The target is an HU family DNA-binding protein from Alphaproteobacteria.

Target sequence: MAKPASMSGPPPAIVTLKHLAEWAGFNHGVPRKQALAMFSGFVEDVSRVLKRGSRVRIPDLGILQVRTRPARPARMGRNPATGESIQIKASPASKRVAFRPAKTLKQSV

Starting binder sequence: MSIWEQYEEARKMFEARMERIAEEVEDDEEQDELLYQLMVEFNALFTKAMAEFQKQGNEEMMNKLLERYDESMDKFDNVF

Folding the sequences together gives this model.
């Protein structure tokens, strides 16, 4: 198995999943397509479990998770330019995806 | 102590606890669990205070409560 060109110098400014799969395939003697399929499946699984409310901890990198924000009711505010009362409409409870870096990663940078 | 004063004291304690956990807890899994539970507790306090001000029709305090909540959650985003 030939050494990928992306391993023969400084890494690209943007390292893609394809680069990572090629490197892993070379380092572990696995065909590139098979490595990419495994990594793509991992990404799909992470996305699926996050959508279901699980948190994904990746040792030495950090944790991917979904954080919840409470609902925000409708209310009256004040237009700062005019001082007039304005209606601020309600927002439902919402979710967002977050990444928290591991302490070891934060310390190494 | 008023509802506002109770919430503000709890909010300041939330900020102090999150910073202490982030700085002092070595184990990544333990730190994540503690911060997650802290966020759940704080969201419950916010929801309770907001519901009370909403019941009173006190829209000025609803806005102030939300403003302070957003300030603390911005800090939490930088820690968590």
């Amino acid at each position: 198995m030939a050494k990928p060109a992306s391993m023969s110098g400084p890494p690209p400014a943007i390292v893609t999943l394809k680069h990572l799969a090629e490197w892993a395939g070379f380092n572990h003697g696995v065909p590139r397509k098979q490595a990419l399929a495994m990594f793509s499946g991992f990404v799909e699984d992470v996305s699926r479990v996050l959508k279901r409310g699980s948190r994904v901890r990746i040792p030495d990198l950090g944790i991917l998770q979904v954080r919840t924000r409470p609902a925000r009711p409708a209310r009256m505010g004040r237009n700062p330019a005019t001082g007039e009362s304005i209606q601020i409409k309600a927002s439902p409870a919402s979710k967002r995806v977050a990444f928290r870096p591991a302490k070891t990663l934060k310390q190494s940078v | 102590m008023s509802i506002w004063e109770q919430y503000e004291e709890a909010r300041k304690m939330f900020e102090a606890r999150m910073e202490r956990i982030a700085e002092e807890v070595e184990d990544d899994e333990e730190q994540d669990e503690l911060l997650y539970q802290l966020m759940v507790e704080f969201n419950a306090l916010f929801t309770k205070a907001m519901a009370e001000f909403q019941k009173q029709g006190n829209e000025e305090m609803m806005n102030k409560l939300l403003e302070r909540y957003d300030e603390s959650m911005d800090k939490f985003d930088n820690v968590f």

All structures and binding outcomes below were computed, and none was tested experimentally.

## Step 1

D28W/L66E replaced the binder's Asp28, hydrogen-bonded through its backbone to target Arg100, and Leu66, which rested against target Arg72. Due to these mutations, the predicted interaction was undermined. No reliable binding mode emerged, leaving the cause unclear, and the starting design remained the baseline.

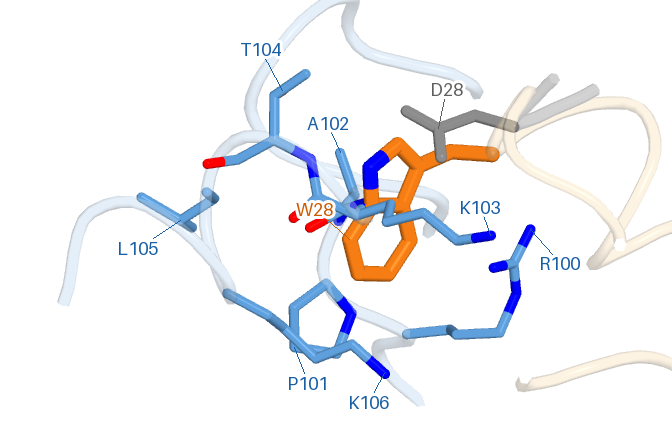
D28W overlaid on the earlier pose near target Arg100 and Lys103, with the old side chain gray, the new one orange and the target blue. Here and below, any dashes link polar atoms that lie close in one sampled model; the text goes by what most predictions agree on, which may be fewer bonds.

## Step 2

Y36N/M39E/E59H changed residues touching target Arg55, Arg67 and Arg75/Met76, respectively. The combination was predicted to favor binding and became the baseline. Asn36 and His59 preserved their predecessors' contacts, while Glu39 added a salt bridge to Arg67. That charge pairing plausibly helped, although it was never isolated.

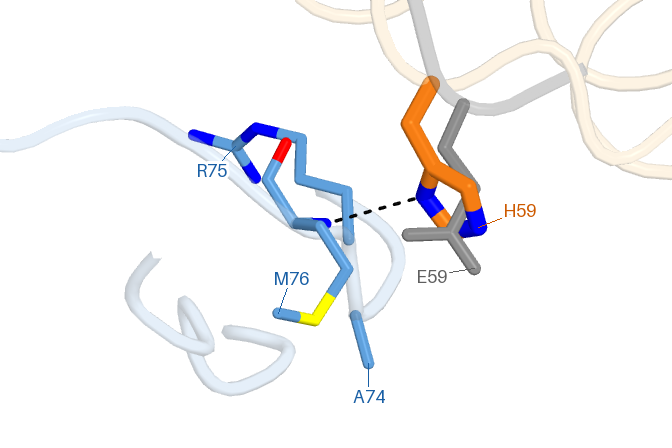
E59H beside target Ala74, Arg75 and Met76.

## Step 3

E23A/E24L/E33R removed three glutamates: Glu23 had a backbone hydrogen bond to target Lys103, Glu24 grazed that lysine, and Glu33 paired with target Arg55. This binder was a comparable predicted hit to the baseline and was not adopted. None of the replacements held a lasting contact, suggesting that the original ones were dispensable.

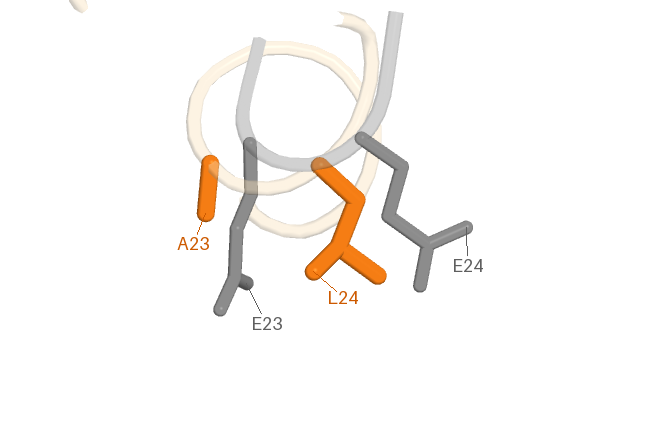
E23A/E24L, with no target residue near enough to draw.

## Step 4

D32V/V79L altered Asp32 in helix 2, which touched target Ile63 and formed salt bridges with target Arg55 and Arg100, and Val79 in helix 3, which only brushed Arg100. These mutations reinforced the modelled interaction and were carried forward.

Val32 lay against Ile63 and Arg100, Leu79 made a backbone hydrogen bond to Arg100, and the binder's Phe80 gained contacts with target Arg67, Ala98 and Arg100. Nonpolar packing on these target strands may have outweighed the lost salt bridges.

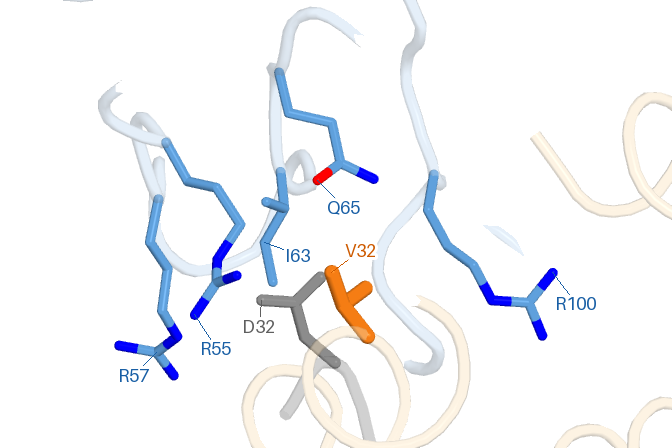
D32V among target Arg55, Ile63 and Arg100.

## Step 5

E29L/L35R replaced Glu29, which leaned on target Arg57, and Leu35, which had no persistent contact. The pair was computed to be unfavorable for binding and was dropped. Leu29 reached both Arg57 and target Ile63, but Arg35 sat near target Arg67, which the binder's Phe76 no longer touched. Repulsion between the arginines was a likely contributor.

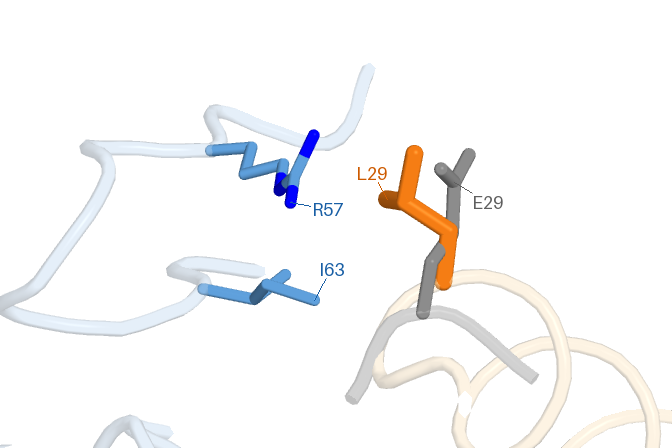
E29L beside target Arg57 and Ile63.

## Step 6

M50Y/N63Y/F76E changed Met50 and Phe76, in contact with target Pro73 and Arg67, respectively, and Asn63, hydrogen-bonded to target Arg75 and the Met76 backbone. The resulting binder was a far weaker predicted hit and was discarded. It could not be placed reliably on the target. Losing Asn63's hydrogen bonds may have mattered, but all three sites changed together.

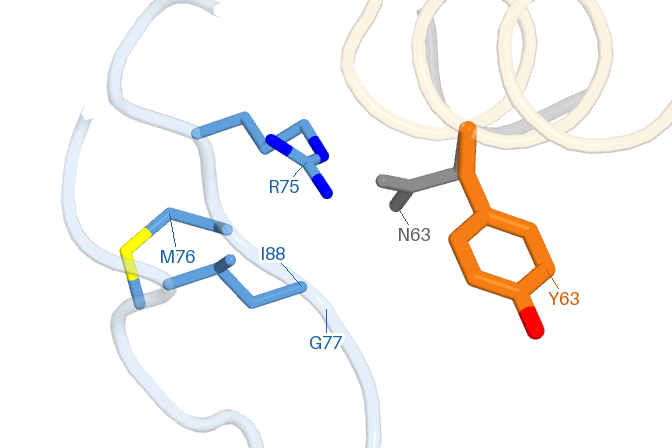
N63Y overlaid on the earlier pose near target Arg75, Met76 and Ile88.

## Step 7

L35W/F46L enlarged the non-contacting Leu35 and shrank Phe46, which lay on target Pro70. The mutations undermined the predicted interaction, so the baseline stood. Trp35 reached target Arg100 and Leu46 still touched Pro70, while the binder's Asp28 lost target Ala102. These small shifts did not clearly explain the decline.

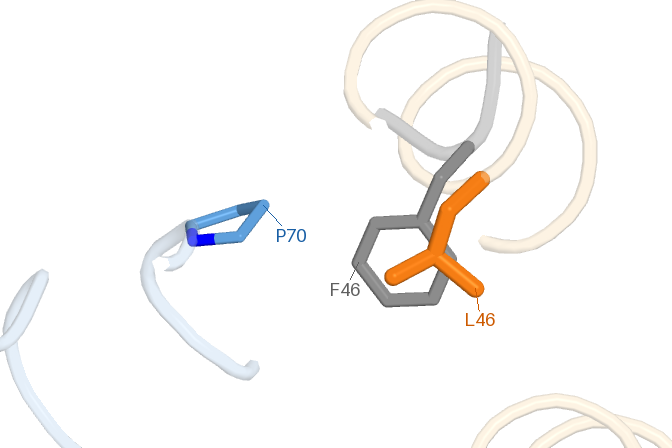
F46L beside target Pro70.

## Step 8

Q31D/E33A/Q54E altered Gln31, hydrogen-bonded to target Arg100; Glu33, paired with target Arg55; and Gln54, at the edge of target Pro73. The set was highly unfavorable for predicted binding and was rejected.

Glu54 settled against Pro73, but Asp31 and Ala33 held no stable contacts, and the binder's Glu26, Asp28 and Glu29 lost contacts with target Lys103, Ala102 and Arg57, respectively. Despite its complementary charge, aspartate may have been too short to reach Arg100.

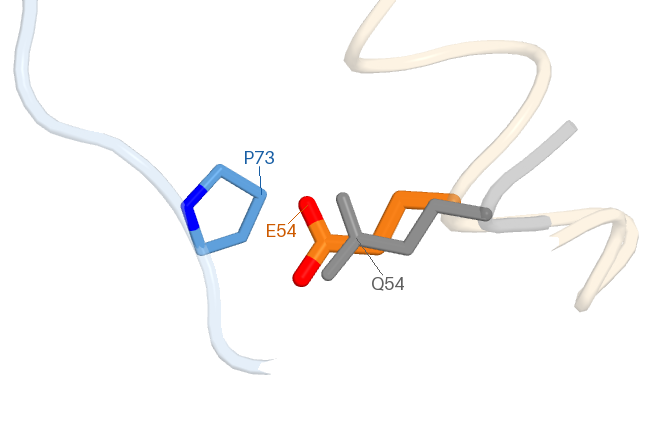
Q54E beside target Pro73.

## Step 9

V32W/L79Y put aromatics in place of Val32, which touched target Ile63 and Arg100, and Leu79, backbone-bonded to Arg100. This binder was a weaker predicted hit than the baseline and was set aside. Trp32 added target Arg55 and a hydrogen bond to target Gln65, and Tyr79 kept the backbone bond, but the binder's Phe80 lost target Ala98. The extra bulk may have disturbed the fit.

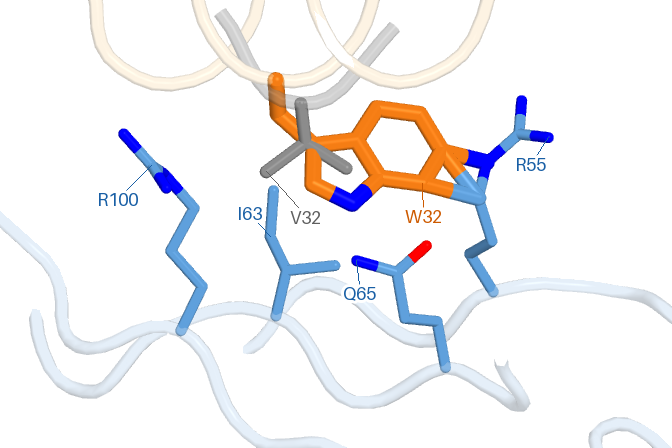
V32W among target Arg55, Ile63, Gln65 and Arg100.

## Step 10

F46V/L66A trimmed Phe46, on target Pro70, and Leu66, on target Arg72 and Arg75. The modelled interaction was essentially undisturbed, and the baseline was retained. Val46 lost contact, while Ala66 made a backbone hydrogen bond to Arg72 and the binder's Asp28 gained a salt bridge to target Arg57. Either the lost packing was inessential or these gains offset it.

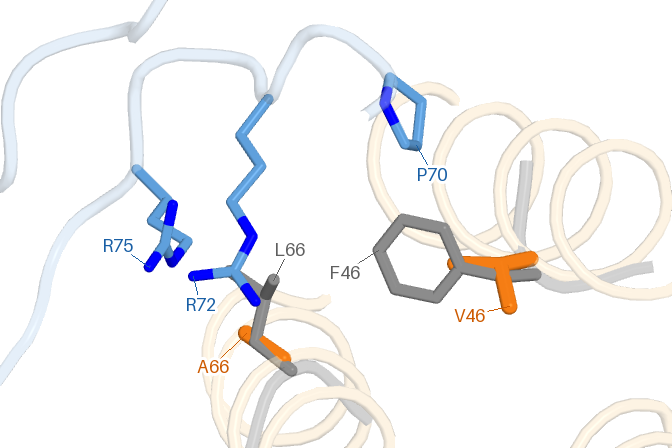
L66A/F46V near target Pro70, Arg72 and Arg75.

## Step 11

V32M/D70Y replaced Val32, against target Ile63 and Arg100, and Asp70, salt-bridged to target Arg72. The pair was predicted to be unfavorable for binding and was not kept. Met32 extended to target Gln65, whereas Tyr70 only skimmed Arg72. The missing salt bridge, a longer side chain at position 32, or both could have been responsible.

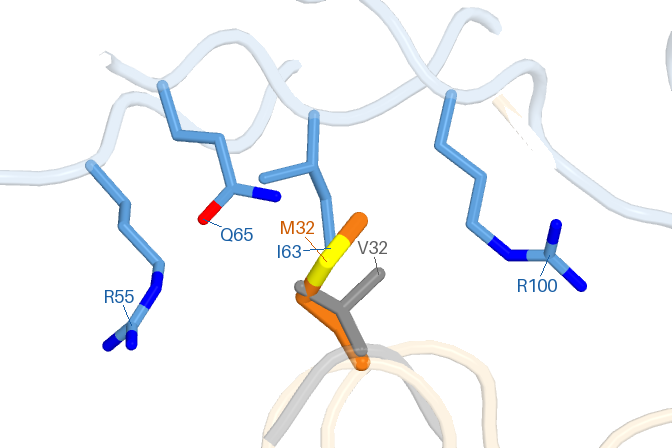
V32M among target Ile63, Gln65 and Arg100.

## Step 12

A22V/L45A/F46Y changed Ala22, marginally touching target Arg100; Leu45, without a regular contact; and Phe46, on target Pro70. This binder was a stronger predicted hit and became the baseline.

Val22 and Ala45 added no contacts. Tyr46 stayed on Pro70 and gained a hydrogen bond to the backbone of target Ala71. Its hydroxyl offered the simplest explanation, though the other mutations could have contributed.

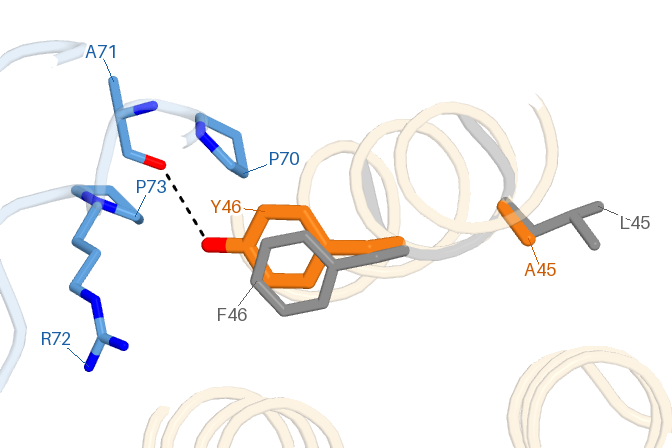
F46Y/L45A near target Pro70 and Ala71.

## Step 13

D27F/E39L/D77P removed three acids: Asp27 grazed target Lys103, Glu39 paired with target Arg67, and Asp77 bridged target Arg67, Arg69 and Arg96. Due to these mutations, the predicted interaction was severely undermined, and they were dropped. Modelling gave no dependable complex. The arginine cluster had probably lost its charge partners, and proline may also have distorted helix 3.

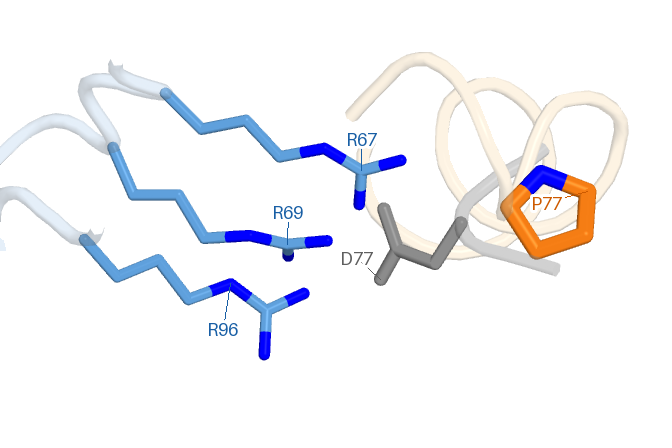
D77P near target Arg67, Arg69 and Arg96.

## Step 14

Y46H/M50F/L66G altered Tyr46, Met50 and Leu66, which contacted target Pro70/Ala71, Pro73 and Arg72/Arg75, respectively. The combination was computed to be strongly unfavorable for binding and was rejected. Phe50 touched Pro73 and Arg75, but His46 lost both tyrosine contacts and Gly66 scarcely met the arginines. Since the baseline's predicted strength had survived smaller residues at 46 and 66 in step 10, lost packing alone seemed an insufficient explanation; glycine may have destabilized the helix.

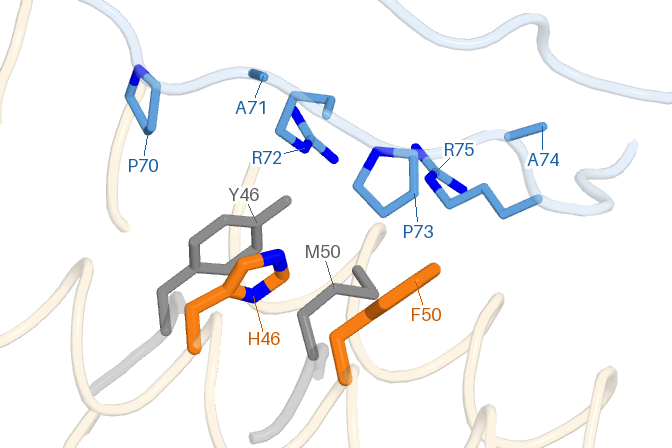
Y46H/M50F along target Pro70 to Arg75.

## Step 15

Q31D/Q54E revisited Gln31, hydrogen-bonded to target Arg100, and Gln54, now resting on target Pro73, while leaving Glu33 intact. The binder was a much weaker predicted hit and was discarded. Glu54 kept Pro73, but Asp31 lost Arg100, and the binder's Asp28 and Glu29 lost contacts as in step 8. The repeat pointed toward Q31D, without excluding Q54E.

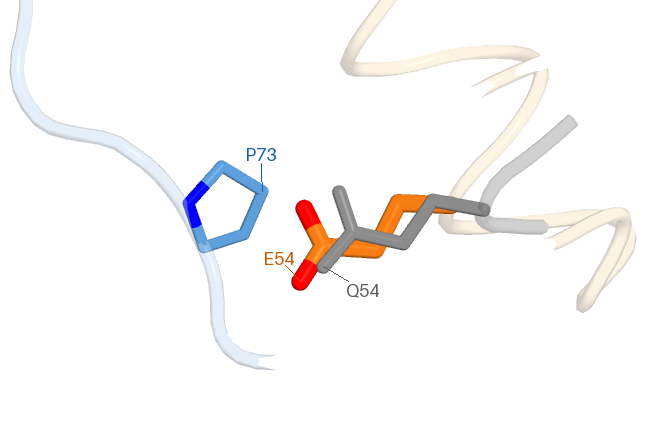
Q54E next to target Pro73.

## Step 16

N36P/L66F replaced Asn36, now hydrogen-bonded to target Gln65, and Leu66, against target Arg72 and Arg75. These mutations sharply undermined the predicted interaction, and the baseline stood. No trustworthy arrangement was found. Proline may have kinked helix 2, or phenylalanine may have crowded the arginines.

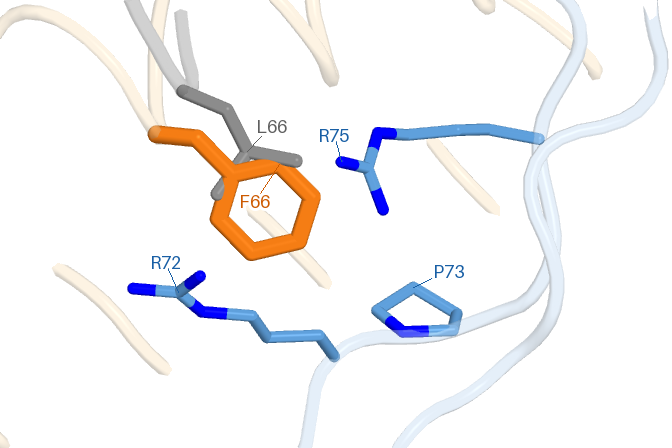
L66F near target Arg72, Pro73 and Arg75.

## Step 17

N43I/N63Y/D77E changed Asn43, on target Pro70; Asn63, hydrogen-bonded to target Arg75 and Met76; and Asp77, bridging target Arg67, Arg69 and Arg96. The set was very unfavorable for predicted binding and was not adopted.

Ile43 retained Pro70, but Tyr63 traded its predecessor's hydrogen bonds for contact with target Gly77 and Ile88. Glu77 made only glancing contact with the arginines, and the binder's Tyr46 lost Pro70 and target Ala71. Side-chain length therefore seemed to matter alongside charge.

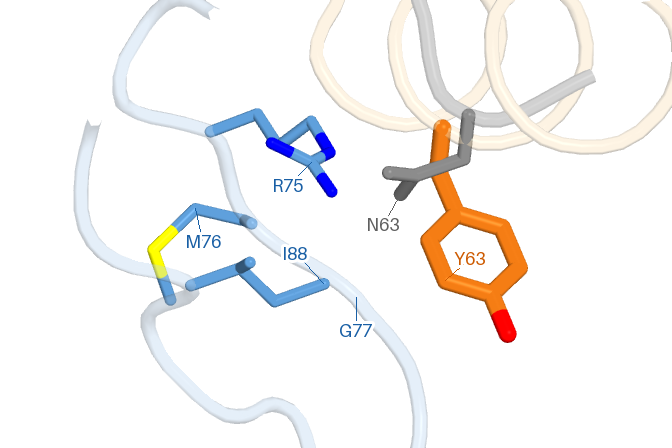
N63Y near target Arg75, Met76, Gly77 and Ile88.

## Final design

The best design combined steps 2, 4 and 12 as A22V/D32V/Y36N/M39E/L45A/F46Y/E59H/V79L. It was predicted to bind far better than the start, with a confidently modelled interface.

Final binder sequence: MSIWEQYEEARKMFEARMERIVEEVEDDEEQVELLNQLEVEFNAAYTKAMAEFQKQGNHEMMNKLLERYDESMDKFDNLF

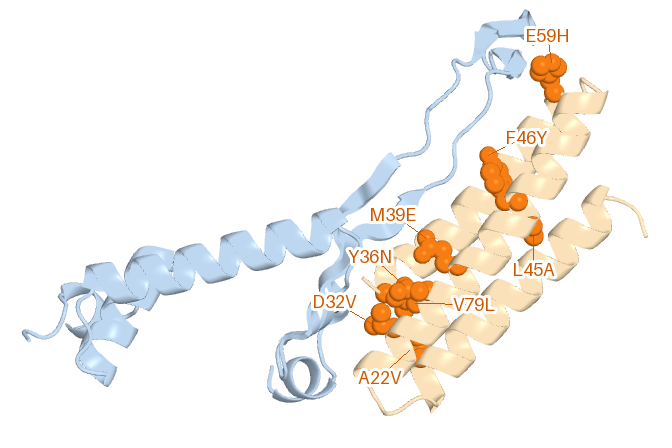
The final complex, with the target pale blue, the binder pale orange and the mutated side chains as orange spheres.

Although every mutation was assessed in combination, the predictions favored precisely placed acids against the target's arginines: binder Glu39 at Arg67, Asp70 at Arg72, and Asp77 at Arg67, Arg69 and Arg96. On the target's strands, they favored a compact Val32 against Ile63 and Arg100, Gln31 and the Leu79 backbone hydrogen-bonding to Arg100, and Phe80 covering Ala98 to Arg100. Along the target's Pro70 to Met76 stretch, they favored Tyr46 and Met50 on the prolines, with Tyr46 and Asn63 hydrogen-bonding to the backbone.

Designs were predicted to fare worse with helical proline or glycine, arginine near target Arg67, bulk at binder positions 32 or 63, or changed side-chain length at 31 or 77. Extra negative charge or additional contacts did not by themselves ensure better predicted binding.